# Fitting a helical minibinder to ferredoxin

How can a small protein grip a surface where nonpolar side chains lie among acidic groups and exposed loop backbone? This site on a bacterial ferredoxin, an iron-sulfur electron carrier, asks a binder to cover the greasy parts while compensating any polar groups it takes out of water.

Target sequence: MAYVVADPCIKCKYTDCVEVCPVNCFYEGANFLVIHPDECIDCGACEPVCPTKAIFPETELPEQWKEYKALNADLSTKWPNIAEKKSALPEAEEFKSKDGKRSLLDPAPGS

Starting binder, with 66 residues in three helices: SKEMKKAFRKEMREFMRELEKKYGKEGMKAFLVKAAKDPKLGKAVKAMFNKEEEAIMKRVEKKFAQ

Predicted complex (target, then binder):
């Protein structure tokens, strides 16, 4: 079973999850992170460290966010790998507690 | 191939499950989180997983060799 990054990560991108991942299966967009479902080894370490509680096992993904399973799979083939923790986005604290951010997702790759 | 990737994924996850049998599921999760906060330990853990990943890849490639 793989873990999935969902809506709460959008506009925040704290990257604490990247720091703990033993296999570096995270891929970065401009304002979001995704997990490569085939590279994830189901260790669960990324879930408790996420400041926005954005990471779920695919079998426990909330119904309103089920689209993120496919989105993680797709974007992880398009976006660059991220292996080191980075500073959160400048607007992270503003968006940390906000809901319904799907329309704010930037499809551009991270840098 | 798709079958090689599937076999690789299965063996990597089995490796994680064996560690969980030895140290507990919650124990392994807590260890990985703790290791990330210590630069030397964090690097050692990632190196161990990378080494195992390479070993598994070689076994899978040999199994599917043409």
């Amino acid at each position: 079973m793989a873990y999935v990054v969902a809506d709460p990560c959008i506009k925040c991108k704290y990257t604490d999850c990247v720091e703990v991942c033993p296999v570096n299966c995270f891929y970065e967009g401009a304002n979001f992170l995704v997990i490569h479902p085939d590279e994830c080894i189901d260790c669960g370490a990324c879930e408790p460290v996420c400041p926005t509680k954005a990471i779920f096992p695919e079998t426990e993904l909330p119904e309103q966010w089920k689209e993120y399973k496919a989105l993680n799979a797709d974007l992880s083939t398009k976006w660059p790998n991220i292996a080191e923790k980075k500073s959160a986005l400048p607007e992270a604290e503003e968006f940390k507690s906000k809901d319904g951010k799907r329309s704010l997702l930037d499809p551009a790759p991270g840098s | 191939s798709k079958e090689m990737k599937k076999a690789f994924r299965k063996e990597m996850r089995e490796f994680m499950r064996e560690l969980e049998k030895k140290y507990g599921k919650e124990g392994m999760k807590a260890f990985l989180v703790k290791a990330a906060k210590d630069p030397k330990l964090g690097k050692a853990v990632k190196a161990m997983f990378n080494k195992e990943e390479e070993a598994i890849m070689k076994r899978v490639e040999k199994k599917f060799a043409q």

All structures and binding effects here are computed, not measured. Each trial mutates the incumbent, the best design so far, and mutations carry forward only when a variant replaces it.

## Trial 1

What happens when binder methionine 16 changes to phenylalanine, phenylalanine 31 to leucine and valine 60 to isoleucine?

The variant is predicted to bind more weakly. In the first helix, Phe16 keeps methionine's contacts with target Ile41 and Cys43 and adds Pro22, but the binder shifts and its Arg9 loses a salt bridge to target Asp38. The other mutated positions make no lasting target contact, though they could share the blame.

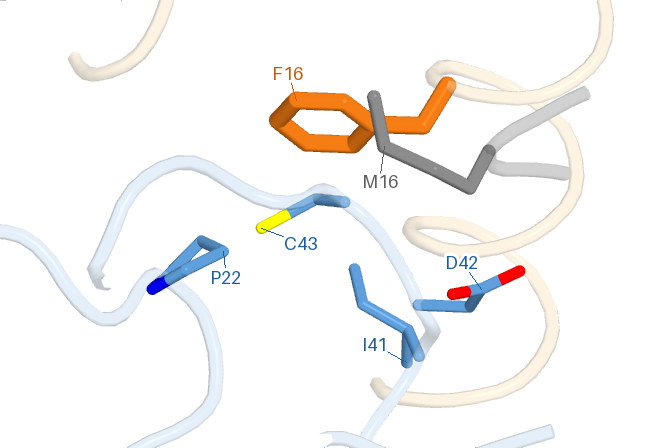
Methionine 16 to phenylalanine, with the old side chain gray, the new one orange, and target Pro22, Ile41, Asp42 and Cys43 blue. The close-ups each come from a single predicted structure, whose polar contacts are dashed; a bond that most other predictions lack is treated as absent in the text.

## Trial 2

How does changing binder phenylalanine 49 to histidine affect binding?

Predicted binding weakens. From the third helix, Phe49 lies against target Pro22, Val23 and Ile41, whereas histidine finds no consistent partner. A smaller, more polar ring probably suits this nonpolar patch less well.

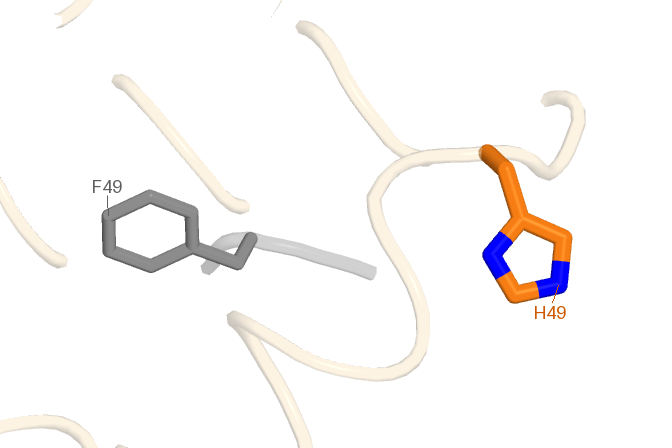
Phenylalanine 49 to histidine, with the old binder overlaid on the new pose and no target residue near enough to draw.

## Trial 3

What follows from mutating binder arginine 13 to methionine, lysine 29 to asparagine and alanine 36 to arginine?

Weaker binding is predicted. In the second helix, Arg36 trades alanine's contacts with target Glu19 and Val20 for a salt bridge to Asp16 and contacts with Val49 and Pro51. However, binder Met13 cannot make arginine's hydrogen bonds to the target backbone at Pro37 and Cys40, and binder Asn29 keeps only target Pro48. The binder shifts, and no single mutation can be held responsible.

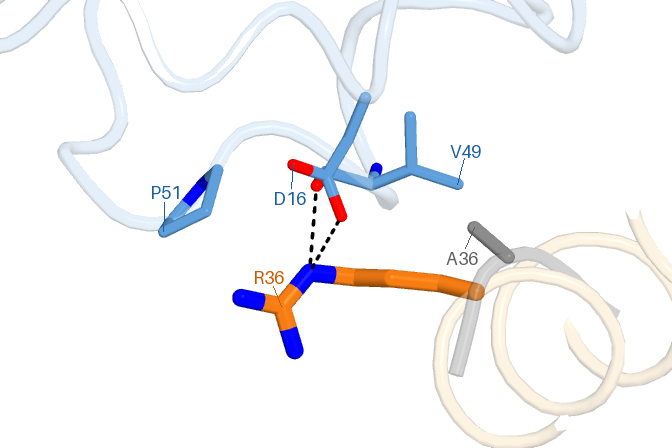
Alanine 36 to arginine near target Asp16, Val49 and Pro51, with the old binder overlaid on the new pose.

## Trial 4

What does changing binder lysine 46 to valine do?

This variant is predicted to bind far more weakly, with no reliable placement on the target. Lys46 reaches from the third helix to hydrogen-bond with target Asn24 and the backbone of Ala83. Valine's short hydrocarbon side chain can do neither, which may explain the loss.

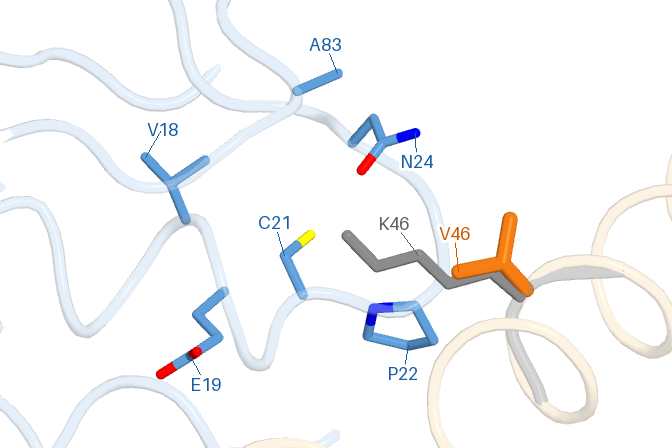
Lysine 46 to valine, overlaid on the earlier pose near target Val18, Cys21, Asn24 and Ala83.

## Trial 5

How does the binder fare on changing leucine 32 to tyrosine?

Predicted binding falls sharply, and the docking becomes uncertain. Leu32, in the second helix, nestles against target Pro22, Cys43 and Ala45. A longer, rigid ring with a hydroxyl plausibly fits poorly among these small residues.

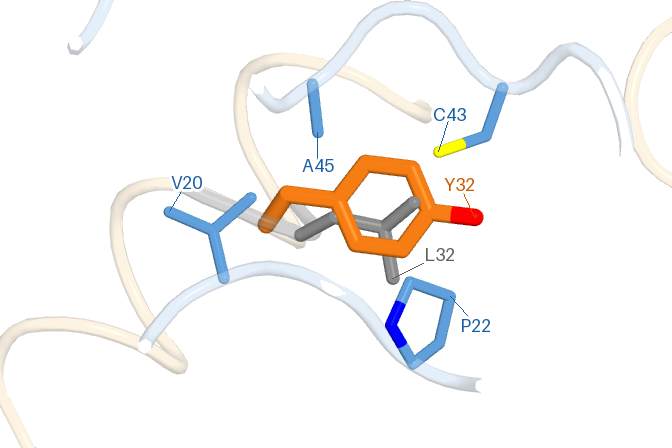
Leucine 32 to tyrosine, overlaid on the earlier pose beside target Val20, Pro22, Cys43 and Ala45.

## Trial 6

What comes of mutating binder valine 33 to alanine?

Much weaker binding is expected, and no clear arrangement emerges. Val33 touches target Ala45 and Val49 from the second helix. Trimming its methyl groups probably leaves that nonpolar surface poorly covered.

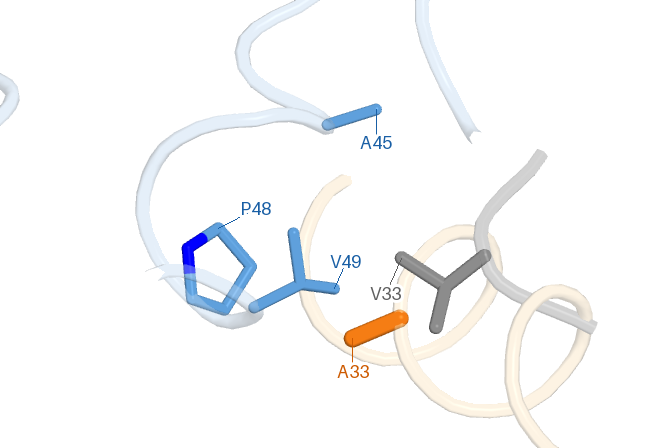
Valine 33 to alanine beside target Ala45, Pro48 and Val49.

## Trial 7

What if binder methionine 48 changes to phenylalanine, glutamate 53 to methionine and lysine 63 to glutamate?

The design is predicted to bind far more weakly, without a dependable pose. None of these third-helix residues consistently touches the target in the incumbent, so the contacts do not explain the result.

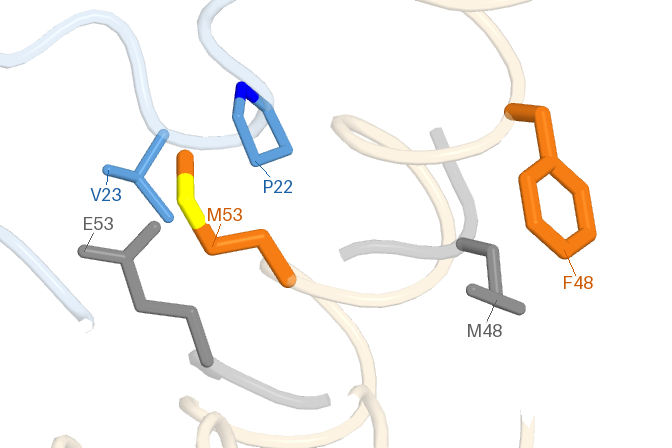
Glutamate 53 to methionine and methionine 48 to phenylalanine, with target Pro22 and Val23.

## Trial 8

How does binding respond to changing binder arginine 13 to valine, glutamate 20 to arginine and lysine 46 to glutamate?

It is predicted to weaken. In a shifted pose, binder Arg20 forms a salt bridge with target Asp42, and binder Val13 meets target Val23 and Glu39. The hydrogen bonds from binder Arg13 and Lys46 disappear, however, and the new contacts apparently fail to compensate.

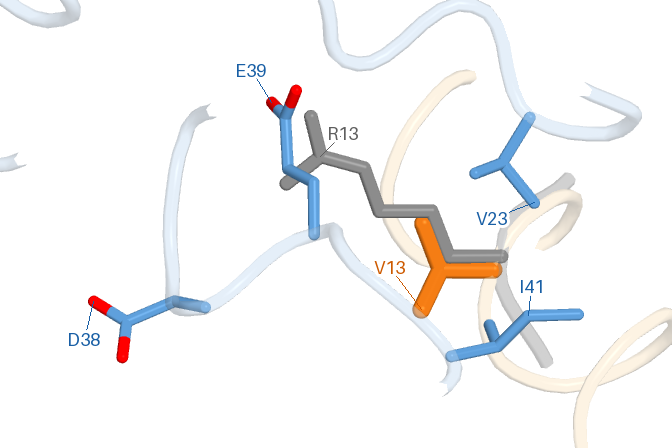
Arginine 13 to valine near target Val23, Asp38, Glu39 and Ile41, with the old binder overlaid on the new pose.

## Trial 9

What results from mutating binder arginine 9 to methionine, arginine 13 to glutamate and lysine 46 to tryptophan?

Computed binding is much weaker, and the binder's position is unresolved. The mutations remove the groups that paired with target Asp38 and hydrogen-bonded to Asn24, Pro37, Cys40 and Ala83. Losing positive charge beside an acidic surface is a likely contributor.

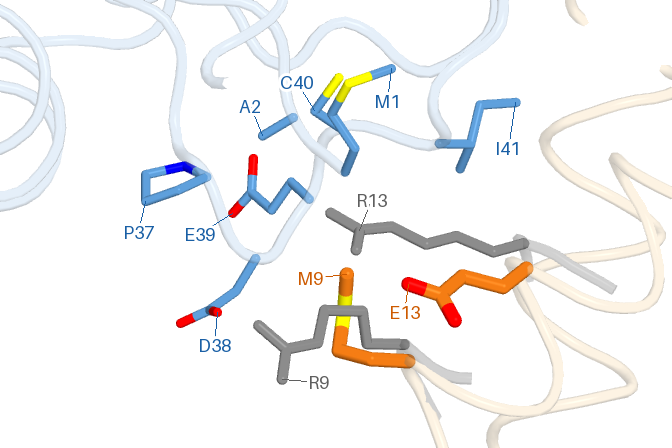
Arginine 13 to glutamate and arginine 9 to methionine, overlaid on the earlier pose near target Pro37, Asp38, Cys40 and Ile41.

## Trial 10

What does binder methionine 16 to phenylalanine do alone?

The variant is predicted to bind more weakly. The ring keeps target Ile41 and gains Pro22 and Val23, but leaves Cys43. As in trial 1, binder Arg9 loses its salt bridge to target Asp38, and binder Arg13 its hydrogen bond to target Pro37. Flexible methionine may accommodate these neighbors better.

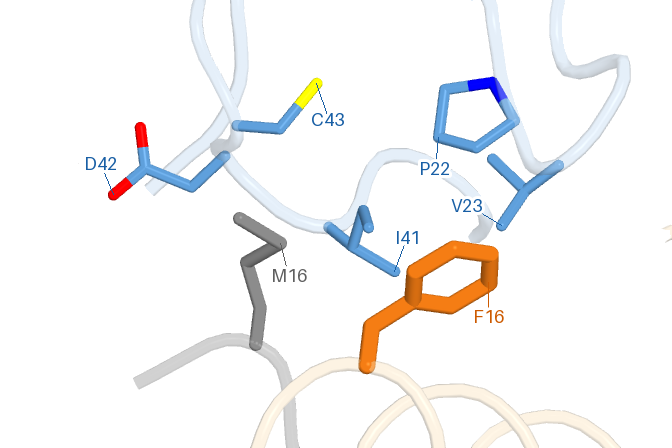
Methionine 16 to phenylalanine among target Pro22, Val23, Ile41 and Cys43.

## Trial 11

What is the effect of changing binder arginine 13 to tyrosine, leucine 32 to tryptophan and valine 33 to phenylalanine?

Far weaker binding is predicted. The binder moves: its Trp32 hydrogen-bonds to the backbone of target Cys43 but leaves Pro22, and its Phe33 meets target Glu47 and Pro48 instead of Ala45 and Val49. Binder Tyr13 retains only target Ile41. Together, the rings seem too bulky for the original fit.

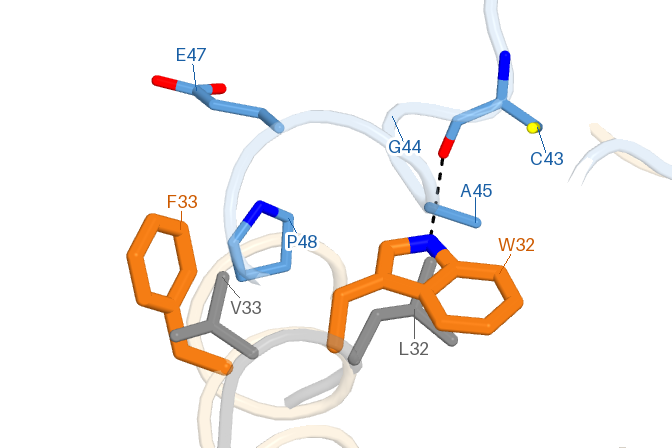
Leucine 32 to tryptophan and valine 33 to phenylalanine near target Cys43, Ala45, Glu47 and Pro48, with the old binder overlaid on the new pose.

## Trial 12

How does binder glutamate 20 to arginine fare by itself?

It is predicted to bind far more weakly, with no trustworthy docking. Glu20, in the first helix, only grazes target Asp42. Reversing its charge should favor that pairing, as seen in trial 8, so local contacts leave this loss unexplained.

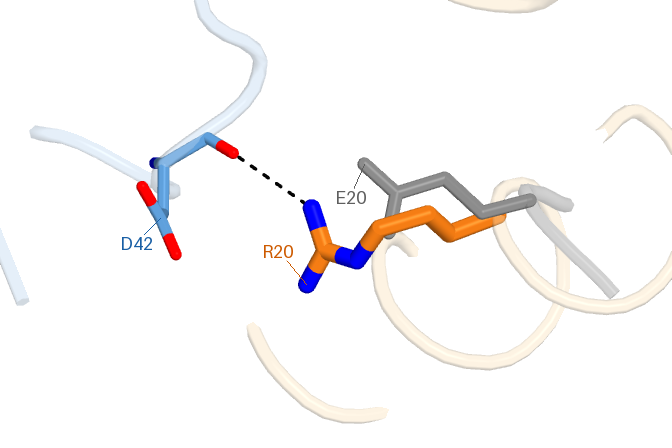
Glutamate 20 to arginine beside target Asp42.

## Trial 13

What happens on mutating binder valine 33 to leucine, alanine 36 to asparagine and lysine 37 to glutamine?

Modelled binding becomes much weaker, and the pose is uncertain. Neutral glutamine cannot keep lysine's salt bridge to target Glu19, asparagine adds polarity where alanine met target Val20, and leucine changes the shape offered to target Ala45 and Val49. Any of these could contribute.

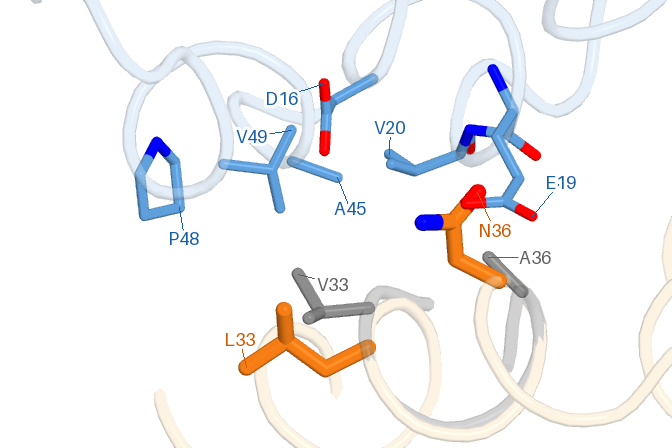
Valine 33 to leucine and alanine 36 to asparagine, overlaid on the earlier pose near target Glu19, Val20, Ala45 and Val49.

## Trial 14

What if binder arginine 9 changes to lysine, lysine 29 to leucine and phenylalanine 49 to isoleucine?

The prediction is far weaker binding, without a settled placement. The mutations shorten the partner of target Asp38, remove a charge beside target Gly44 and Pro48, and take away the ring covering target Pro22. Trial 2 suggests the ring matters, but the effects cannot be separated here.

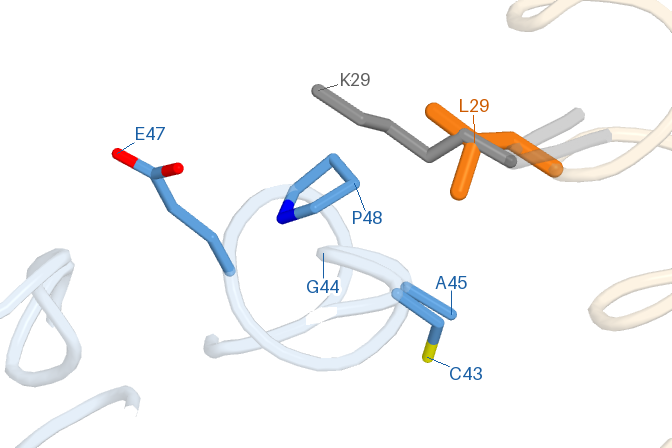
Lysine 29 to leucine beside target Gly44, Ala45, Glu47 and Pro48.

## Trial 15

What follows from changing binder arginine 13 to isoleucine, arginine 17 to lysine and lysine 37 to asparagine?

The variant is expected to bind much more weakly and cannot be placed reliably. The original residues respectively hydrogen-bond to the target backbone, pair with target Asp42 and pair with target Glu19. Only position 17 stays positive, so reduced attraction is a plausible cause.

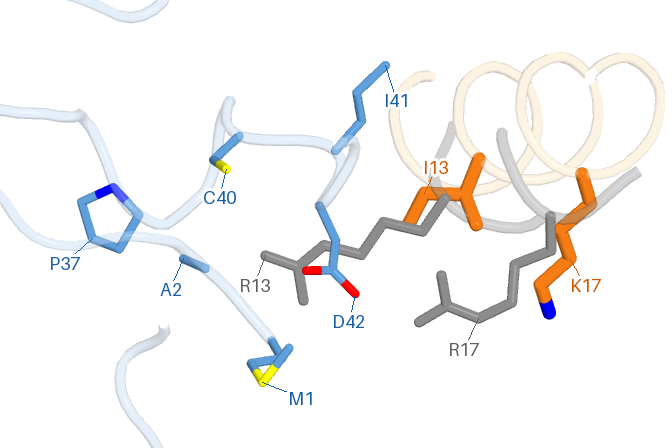
Arginine 13 to isoleucine and arginine 17 to lysine near target Pro37, Cys40, Ile41 and Asp42.

## Trial 16

How does mutating binder lysine 29 to histidine turn out?

Predicted binding is far weaker, leaving the arrangement in doubt. Lys29 lies along target Gly44, Ala45 and Pro48. A shorter, mostly neutral ring probably reproduces neither its flexible fit nor its attraction to an acidic target.

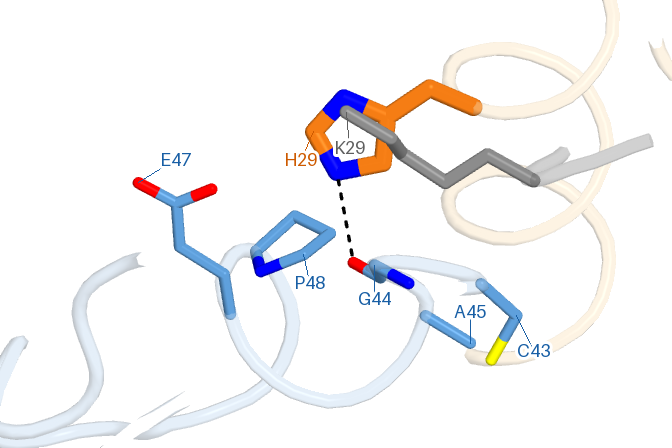
Lysine 29 to histidine beside target Gly44, Ala45, Glu47 and Pro48.

## Trial 17

What comes of changing binder valine 33 to isoleucine, glutamate 54 to alanine and isoleucine 56 to valine?

This variant is predicted to bind far more tightly and replaces the starting design as incumbent. Ile33 keeps valine's contacts with target Ala45 and Val49, and its extra carbon may fill the space better. Binder positions 54 and 56 have no regular target partner, though removing a negative charge could ease repulsion. The credit belongs to the set.

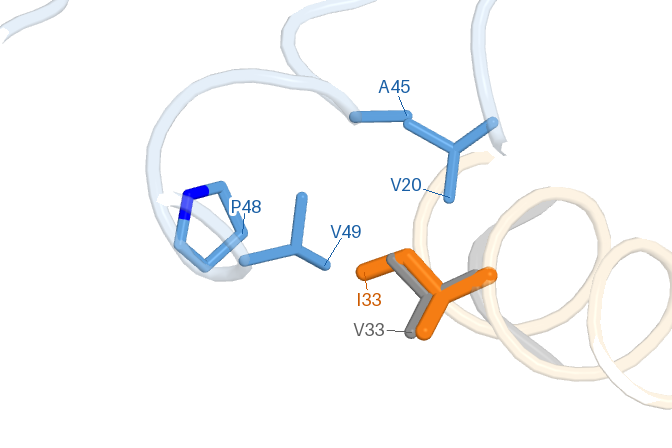
Valine 33 to isoleucine among target Val20, Ala45, Pro48 and Val49.

## Trial 18

How does the new incumbent respond to changing lysine 10 to arginine, lysine 29 to glutamate and phenylalanine 31 to leucine?

It is predicted to bind more weakly, so these mutations are dropped. Binder Glu29 keeps target Gly44 but loses Ala45, and brings negative charge toward an acidic surface. That may account for the decline, although binder positions 10 and 31, which lack persistent target contacts, could act indirectly.

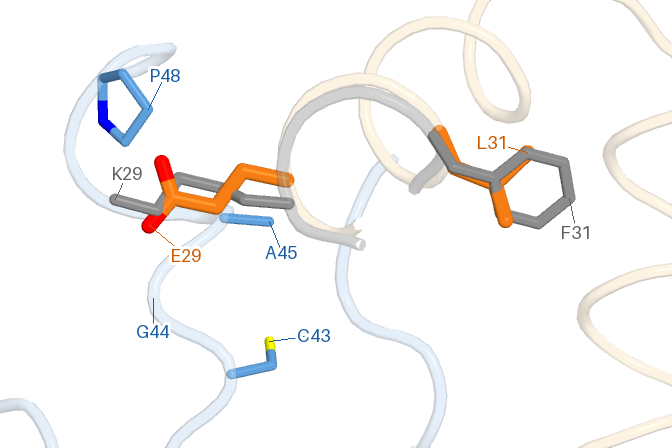
Lysine 29 to glutamate and phenylalanine 31 to leucine, with target Cys43, Gly44, Ala45 and Pro48.

## Trial 19

What does mutating binder glutamate 53 to arginine do?

Tighter binding is predicted, and the variant becomes the incumbent. Glu53, which by now rests against target Val23, gives way to an arginine that hydrogen-bonds to the backbone of target Pro22. The binder shifts, bringing its Phe8 onto target Val23, while its Arg9 swaps the salt bridge with target Asp38 for a bond to that residue's backbone. The new bond, charge reversal and repositioning may all help.

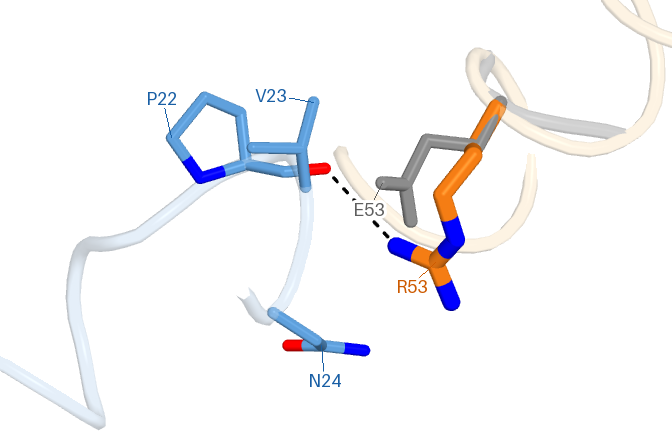
Glutamate 53 to arginine near target Pro22, Val23 and Asn24, with the old binder overlaid on the new pose.

## What this target wants from a binder

The best design comes from trial 19 and carries valine 33 to isoleucine, glutamate 53 to arginine, glutamate 54 to alanine and isoleucine 56 to valine. It is predicted to bind far more tightly than the start, with a confidently modelled interface.

Final sequence: SKEMKKAFRKEMREFMRELEKKYGKEGMKAFLIKAAKDPKLGKAVKAMFNKERAAVMKRVEKKFAQ

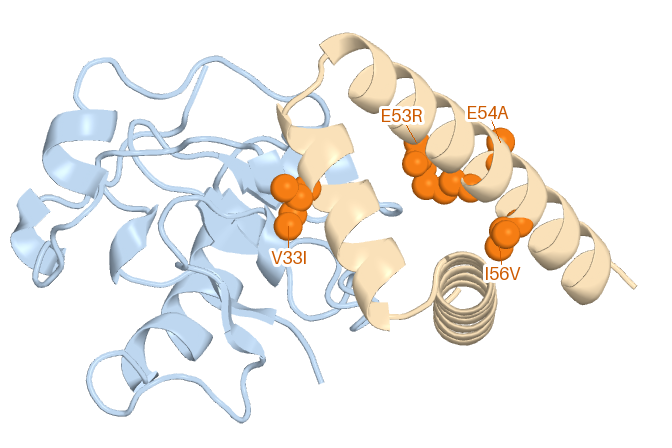
The final complex, with the target pale blue, the binder pale orange and side chains that differ from the start as orange spheres.

The predictions favor a closely fitted nonpolar center. Binder Phe8, Met12, Met16 and Phe49 cover the target loops around Pro22, Val23, Ile41 and Cys43, while binder Leu32, Ile33 and Ala36 cover target Val20, Ala45 and Val49. The preferred side chains are flexible at 16, nonpolar and aromatic at 49, aliphatic at 32 and branched near the backbone at 33.

Around this center, they favor long, positive side chains. Binder Arg9, Lys46 and Arg53 hydrogen-bond to the target backbone, with Lys46 also reaching target Asn24. Binder Lys37 now pairs with target Asp16, and binder Lys29 rests on target Pro48.

The predictions argue against phenylalanine at binder position 16, tyrosine at 32, alanine at 33, valine at 46 and histidine at 29 or 49. They also caution against adding positive charge indiscriminately: changing glutamate to arginine tightens predicted binding at 53, yet on its own greatly weakens it at 20.